Interviewer: A tryptophan sits at this site on the target, a flavodoxin from Methanobrevibacter, between a largely nonpolar helix and a stretch rich in charged residues. Our starting design is a helical minibinder of 90 residues.

Target: MKILVAYYSRSGNTKRFAEMLRRDLDADIEEIRDNQSHTGTGGYLKGAIESVIGKGSSIIVTTKDPINYDLVLIGTPVWASSPASPVITYIENNKNRFKKVGAFCTMKANGDDKTFQKISELTGKDLVKSLSITEKEMKSPNKKIKDFADEIKLL

Starting binder: NLKDLKVKRKFEKMDREFKSIMEELYDELEKNGELSEKTIRKAIKKLKKLRKKVKKEIREKARSPSNRKQGKDLLSAVEFIIEFLEEELQ

Computed backbone of the complex, before any changes:
């Protein structure tokens, strides 16, 4: 099974778990990057507002085509119980090019259910597997990440 | 059951109110490139009032796990935005 891990990370937490999954699954990886010309003061307030109202923010063109993968794992921090606005744009740019979709998110404590629901709506796919990692769980995440990877290998 | 459906619909109404407030902020950001202090303070007041309604509904009416999760996710989203707006004032 050919797997792509596509993720956005603000502070590196989501990146850390994306890299762990890439290694455990022997997957390809793509970082979704904010457009360099997008430099709002207050960093993430505009992005958080966008996430609430379902708008995507500008991203750098990605290089890996989801159609070439049996499964794409979409990684995002939770912004206001939604995917980060760069992730919204990534999904919209690749609409109709996803086969199977899974997702993982990083969050303080809540917001994962709405985030996964939104990813499913945007991709038009039911998520084959989903993983949420709370701020507390980020201190000792290894078992949860490995269990998730093992479940994906059984698909 | 009818009670769970009424709670679900009430959270949906509060979510629409939340999104309406956010769309007003987005429109000002697009028009002006920034939010004025007056706009930020007004939004915080509206969102704190909404937060209170959401907390009350969770406490008093949300009994099913689904209703409780719906309410907690909405509450988390509202609190996330309040925090960022308050940071803009500092």

Designer: That is the target's Trp79, which meets Phe80 on the binder's third helix. All the structures and outcomes here are computed, and none is measured. Each variant is compared with the parent sequence, meaning the best design so far.

Interviewer: Take Val7Thr+Lys19Glu+Thr39Ser. The binder's Val7 and Thr39 have no steady target contact, while its Lys19 rests on the target's Val52, near the target's Lys114. Is this variant predicted to stick better?

Designer: Yes, predicted binding improves greatly, and this becomes the parent sequence. Glu19 only grazes the target's Val52 and Ile53, but the binder's Lys69 and Asp73 gain hydrogen bonds to the target's Asn110 and Asp113 backbone, respectively. Removing a positive charge near Lys114 plausibly helps, though no single substitution can take the credit.

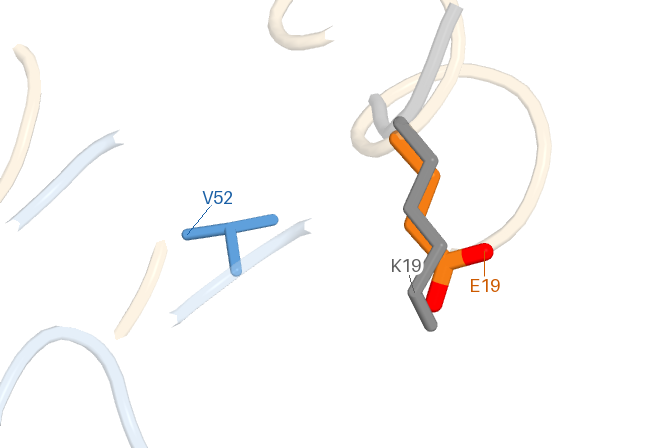
Lys19Glu beside the target's Val52, with the old side chain gray, the new one orange and target residues blue. In every panel, a dashed line is a polar contact in that particular model; the description keeps to bonds found in a majority of the models.

Interviewer: Evaluate Leu35Arg, at a binder loop residue that just brushes the target's Leu45. Better, worse or equivalent?

Designer: A much worse binder, by prediction. Arg35 finds no steady partner, and the binder's Leu29 loses the target's Lys46. The leucine may support the binder's own packing, since its slight target contact hardly explains the drop.

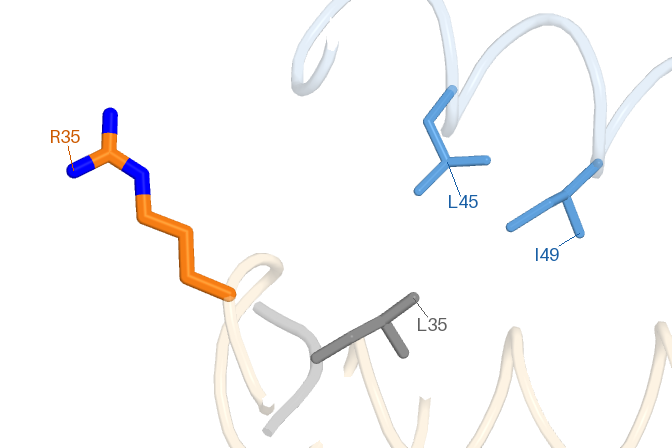
Leu35Arg with the target's Leu45 and Ile49.

Interviewer: Phe18, on the binder's first helix, lies against the target's Val52. If we introduce Phe18Trp, should we expect improvement?

Designer: No, expect a large decline. Trp18 still touches Val52, but the binder's Glu30 loses its salt bridge to the target's Lys46, and its Asp73 sits close to the like-charged target Asp113. Perhaps the larger ring shifts how the helices sit.

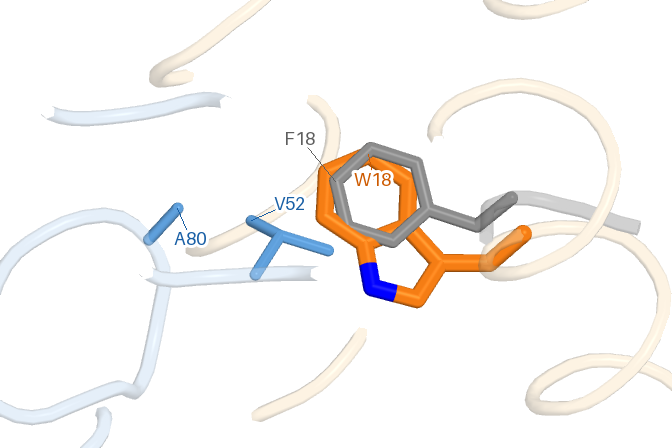
Phe18Trp with the target's Val52 and Ala80.

Interviewer: Does Phe18His+Leu29Lys+Glu88Gln strengthen predicted binding? Besides Phe18 on the target's Val52, it replaces Leu29, which leans on the target's Lys46, and Glu88, which skims the target's Gly42 and Leu45.

Designer: No, modelled binding gets far weaker. His18 and Lys29 keep those partners, and Gln88 settles against Leu45. The binder's Phe84 gains the target's Ala48, but its Phe80 loses that residue and its Leu25 loses the target's Ile49. Making nonpolar positions polar could be the cost, though the substitutions can't be separated.

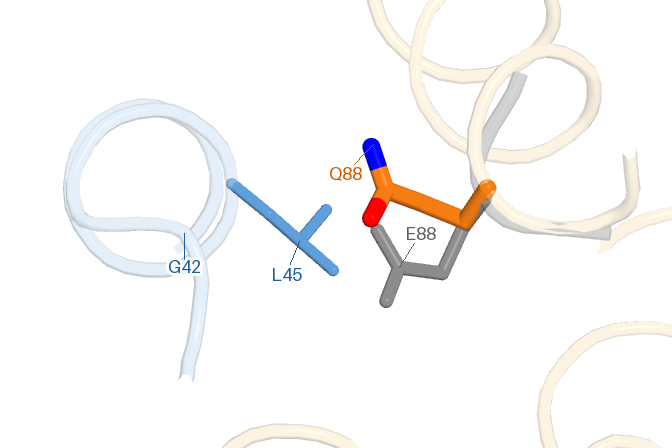
Glu88Gln with the target's Gly42 and Leu45.

Interviewer: Would Leu29Met alone, at that contact with the target's Lys46, hurt the binder's grip?

Designer: No, it should hold steady in the model. Met29 keeps Lys46 and also reaches the target's Ile49, while the binder's Glu30 loses its salt bridge. Either nonpolar chain seems adequate beside the lysine's hydrocarbon stem. The parent sequence keeps leucine.

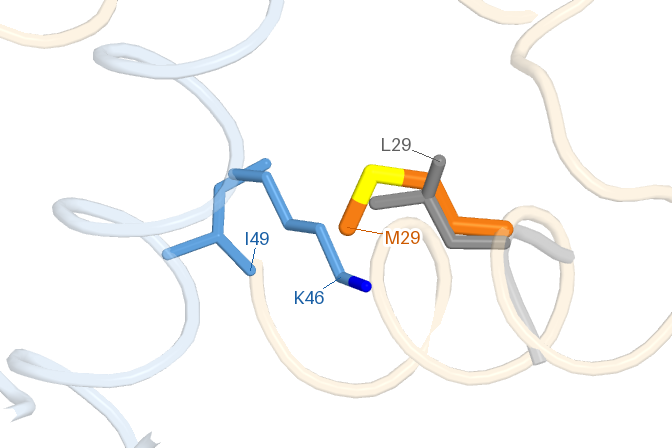
Leu29Met with the target's Lys46 and Ile49.

Interviewer: The binder's Phe84, on its third helix, sits against the target's Tyr44 and Leu45. What is your view of Phe84Leu: does it stick better?

Designer: Yes, it improves predicted binding and joins the parent sequence. Leu84 touches the same residues, so the contacts alone don't explain the gain. My inference is that a smaller nonpolar side chain fits more comfortably against this target helix than a rigid ring.

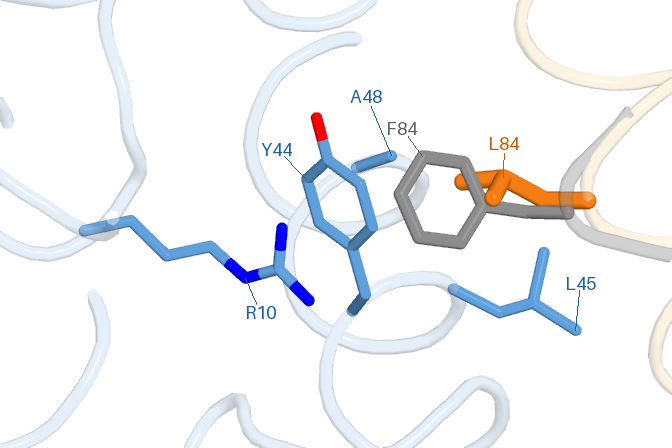
Phe84Leu with the target's Arg10, Tyr44, Leu45 and Ala48.

Interviewer: Next door, the binder's Leu85 also meets the target's Leu45. How does Leu85Tyr compare?

Designer: It is predicted to be a worse binder. Tyr85 has no steady target contact, and the binder's Glu88 trades Leu45 for the target's Thr41. The long ring with its polar tip probably can't occupy the leucine's space, leaving Leu45 less well covered.

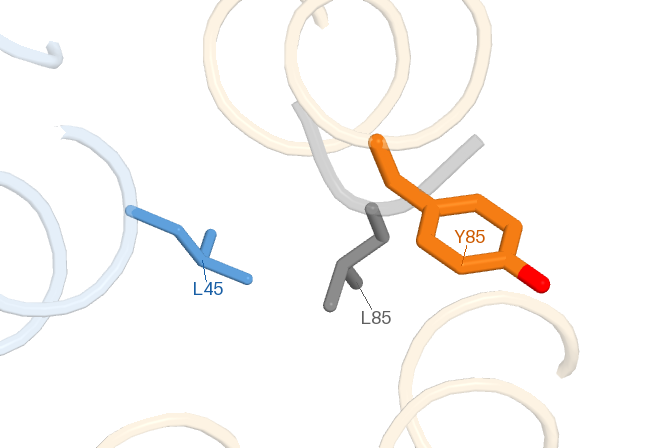
Leu85Tyr with the target's Leu45.

Interviewer: The binder's Glu19 makes only glancing contact with the target's Val52 and Ile53. Should we expect a gain from Glu19Met?

Designer: No, expect no meaningful change, so glutamate stays. Met19 nestles against both, but the binder's Met22 loses the target's Ile49 and its Glu23 loses Ile53. Since a neutral residue does as well, the negative charge seems dispensable here. If this position helped earlier, removing lysine may have been what mattered.

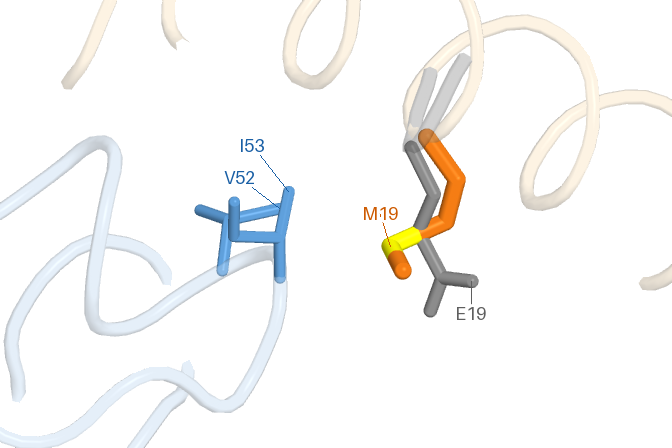
Glu19Met with the target's Val52 and Ile53.

Interviewer: The binder's Ile81 covers the target's Ala48 and Ala80. Does Ile81Leu strengthen the modelled interaction?

Designer: No, predicted binding stays about the same, and isoleucine remains. Leu81 keeps Ala48 and lets go of Ala80. These small nonpolar target residues apparently tolerate a change in branching when size and chemistry are preserved.

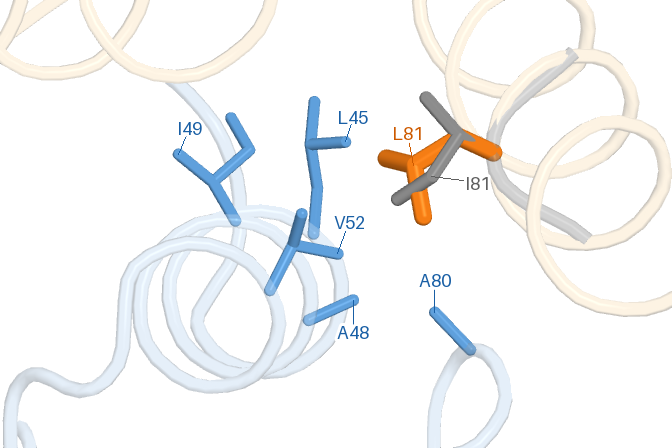
Ile81Leu with the target's Leu45, Ala48, Ile49, Val52 and Ala80.

Interviewer: Would Phe18Tyr+Tyr26Phe+Leu84Met hurt the grip? The binder's Phe18 touches the target's Val52, its Tyr26 spans the target's Ile49, Glu50, Ile53 and Lys55, and its Leu84 meets the target's Tyr44 and Leu45.

Designer: Yes, it would greatly weaken predicted binding. Tyr18 and Phe26 keep their partners, while Met84 retains only Tyr44. The binder's Leu29 gains Ile49 and its Glu23 loses Ile53. An added hydroxyl, a removed hydroxyl or poorer packing on Leu45 could each contribute, so even conservative substitutions can be costly together.

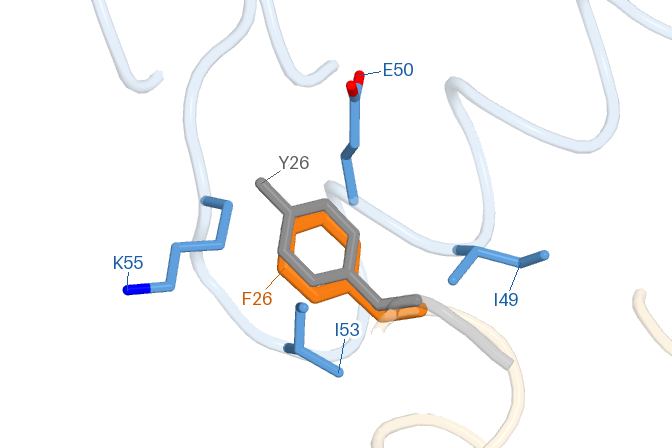
Tyr26Phe with the target's Ile49, Glu50, Ile53 and Lys55.

Interviewer: Met22, on the binder's first helix, lies across the target's Ile49 and Val52. Does Met22Tyr make it stick better?

Designer: No, it makes predicted binding much worse. Tyr22 keeps Val52 but exchanges Ile49 for the target's Ile53. The binder's Glu23 loses Ile53, its Tyr26 loses the target's Glu50, and its Asp73 loses the hydrogen bond to the target's Asp113 backbone. A flexible methionine probably adapts to this nonpolar surface where a stiff ring displaces its neighbours.

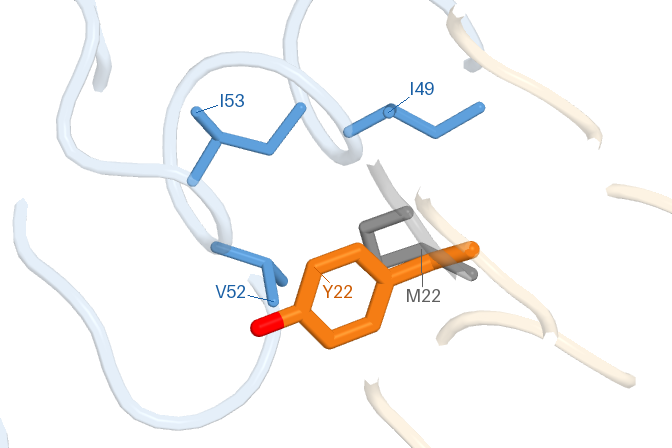
Met22Tyr with the target's Ile49, Val52 and Ile53.

Interviewer: Evaluate Met22Asp+Asp73Tyr+Leu84Ile. The binder's Met22 covers the target's Ile49 and Val52, and its Leu84 the target's Tyr44 and Leu45. Its Asp73 hydrogen-bonds to the backbone of the target's Gly111, Asp113 and Lys114, and through its own backbone to the target's Ser81.

Designer: A far worse binder in the prediction. Asp22 loses Ile49, while Ile84 keeps its partners. Tyr73 retains Ser81 and bonds to Asp113, but gives up the bonds to the target's backbone. The binder's Lys69 moves its salt bridge from the target's Asp112 to Asp113, and the binder's Ser76 takes over its bond to the target's Asn110. A carboxylate suits backbone amides and suits nonpolar surfaces poorly, so I suspect both the loss of Asp73 and the arrival of Asp22, though neither is isolated.

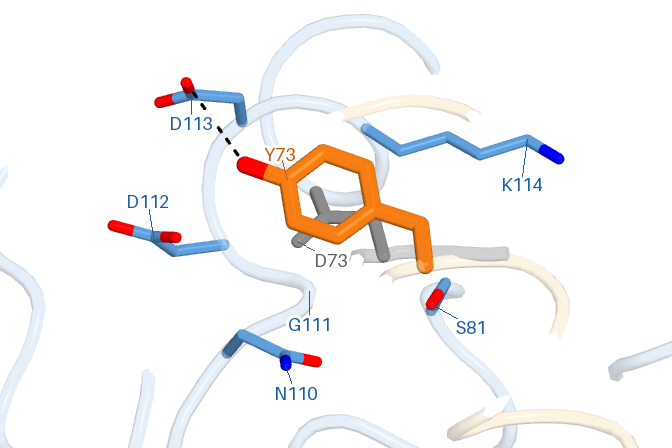
Asp73Tyr with the target's Ser81 and Asn110 through Lys114.

Interviewer: Should we expect improvement from Glu23Arg+Glu57Ile+Glu88Gln? The binder's Glu23 touches the target's Ile53, and its Glu57 has no steady target partner. Its Glu88 now rests on the target's Leu45 and hydrogen-bonds to the backbone of the target's Gly42.

Designer: No, expect little change, and the parent sequence stands. Arg23 keeps Ile53, and Ile57 stays clear of the target. Gln88 keeps Leu45 and hydrogen-bonds to the target's Thr41 instead. These positions appear not to need negative charge, although opposing effects could cancel.

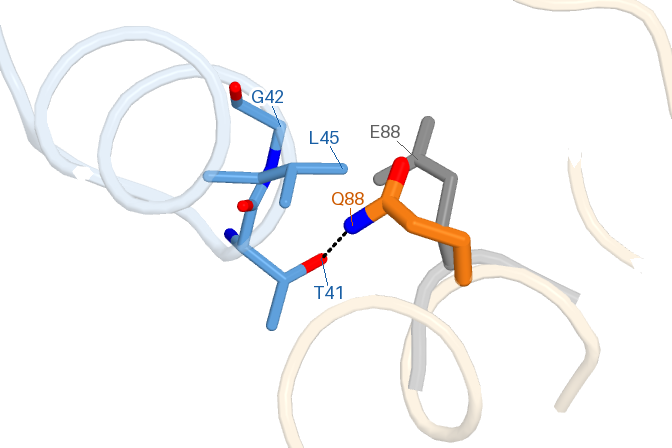
Glu88Gln with the target's Thr41, Gly42 and Leu45.

Interviewer: Does Phe18Lys+Leu29Asp+Glu88Thr strengthen predicted binding? The old residues touch the target's Val52, its Lys46, and its Gly42 and Leu45, respectively.

Designer: No, modelled binding gets weaker, even though Asp29 forms a salt bridge with Lys46. Lys18 keeps Val52 but lies near the target's Lys118, and Thr88 keeps Leu45 without the Gly42 bond. The binder's Asp15 loses a salt bridge to the target's Lys114, and its Phe80 and Ile81 both lose the target's Ala48. Charge repulsion and looser packing may outweigh the new ion pair.

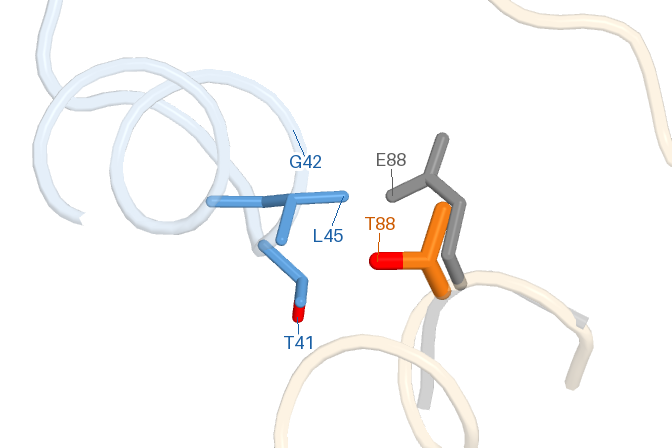
Glu88Thr with the target's Thr41, Gly42 and Leu45.

Interviewer: The binder's Glu87 only brushes the target's Thr41. Would Glu87Lys hurt the grip?

Designer: No, predicted binding should hold steady, and glutamate is retained. Lys87 makes no steady target contact. This position is probably too peripheral for a charge reversal to matter.

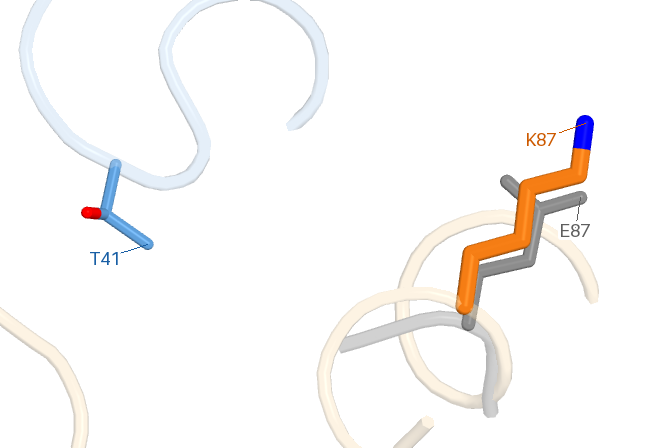
Glu87Lys with the target's Thr41.

Interviewer: And starting from that same light contact with the target's Thr41, does Glu87Asp make the binder stick better?

Designer: No, predicted binding stays roughly where it was, so the parent sequence is unchanged. Asp87 also just grazes Thr41. Length seems to matter here as little as charge.

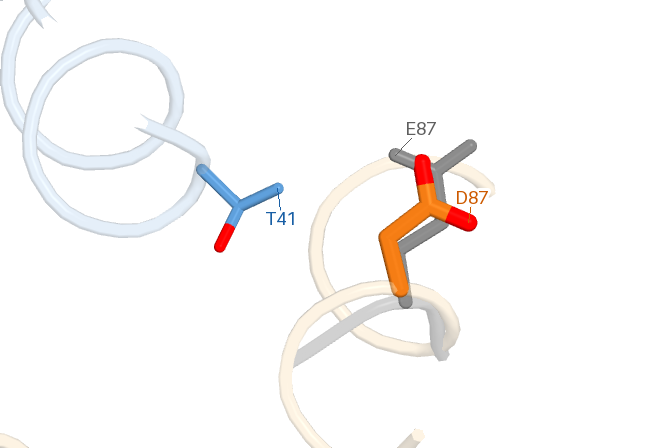
Glu87Asp with the target's Thr41.

Interviewer: Which design is best overall?

Designer: The one carrying Val7Thr+Lys19Glu+Thr39Ser+Phe84Leu. It is predicted to bind far better than the starting design, and its modelled interface is a confident one.

Final binder: NLKDLKTKRKFEKMDREFESIMEELYDELEKNGELSEKSIRKAIKKLKKLRKKVKKEIREKARSPSNRKQGKDLLSAVEFIIELLEEELQ

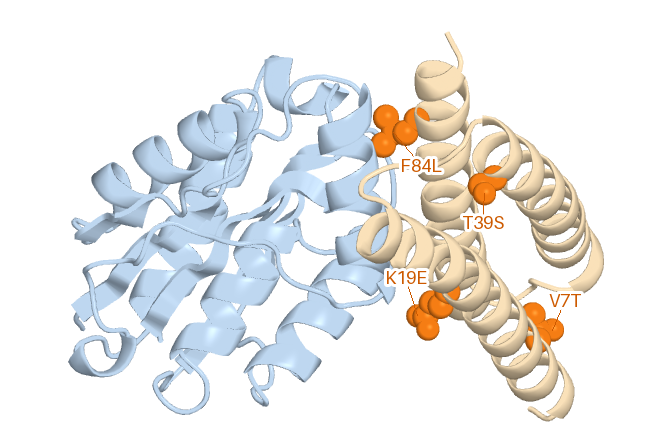
The whole final complex, with the target pale blue, the binder pale orange and side chains that differ from the start as orange spheres.

Interviewer: So what does this target want from a binder?

Designer: The predictions favor well-fitted nonpolar side chains along the target helix from Tyr44 to Ile53. On the binder's first helix, that means Phe18 on Val52, flexible Met22 across Ile49 and Val52, and leucine or methionine at 29 beside Lys46, with Leu25 and Tyr26 also covering Ile49. On its third helix, they favor leucine over phenylalanine at 84, leucine at 85, and isoleucine or leucine at 81. The binder's Phe80 meets the target's Trp79, but no variant tests it.

The target's stretch from Asn110 to Lys114 takes polar partners in the best model: the binder's Asp73 for its backbone, Lys69 for Asn110 and Asp112, and Asp15 for Lys114. Binder position 87 is permissive, and 23 and 88 appear to have some latitude.

The predictions argue against larger rings at binder positions 18, 22 and 85, arginine in place of its Leu35 and, less certainly, lysine at 19. Every variant that replaces the binder's Phe18 is predicted to bind worse, although only tryptophan is tested alone. Throughout, they favor preserving the fit of neighbouring residues over simply adding a contact.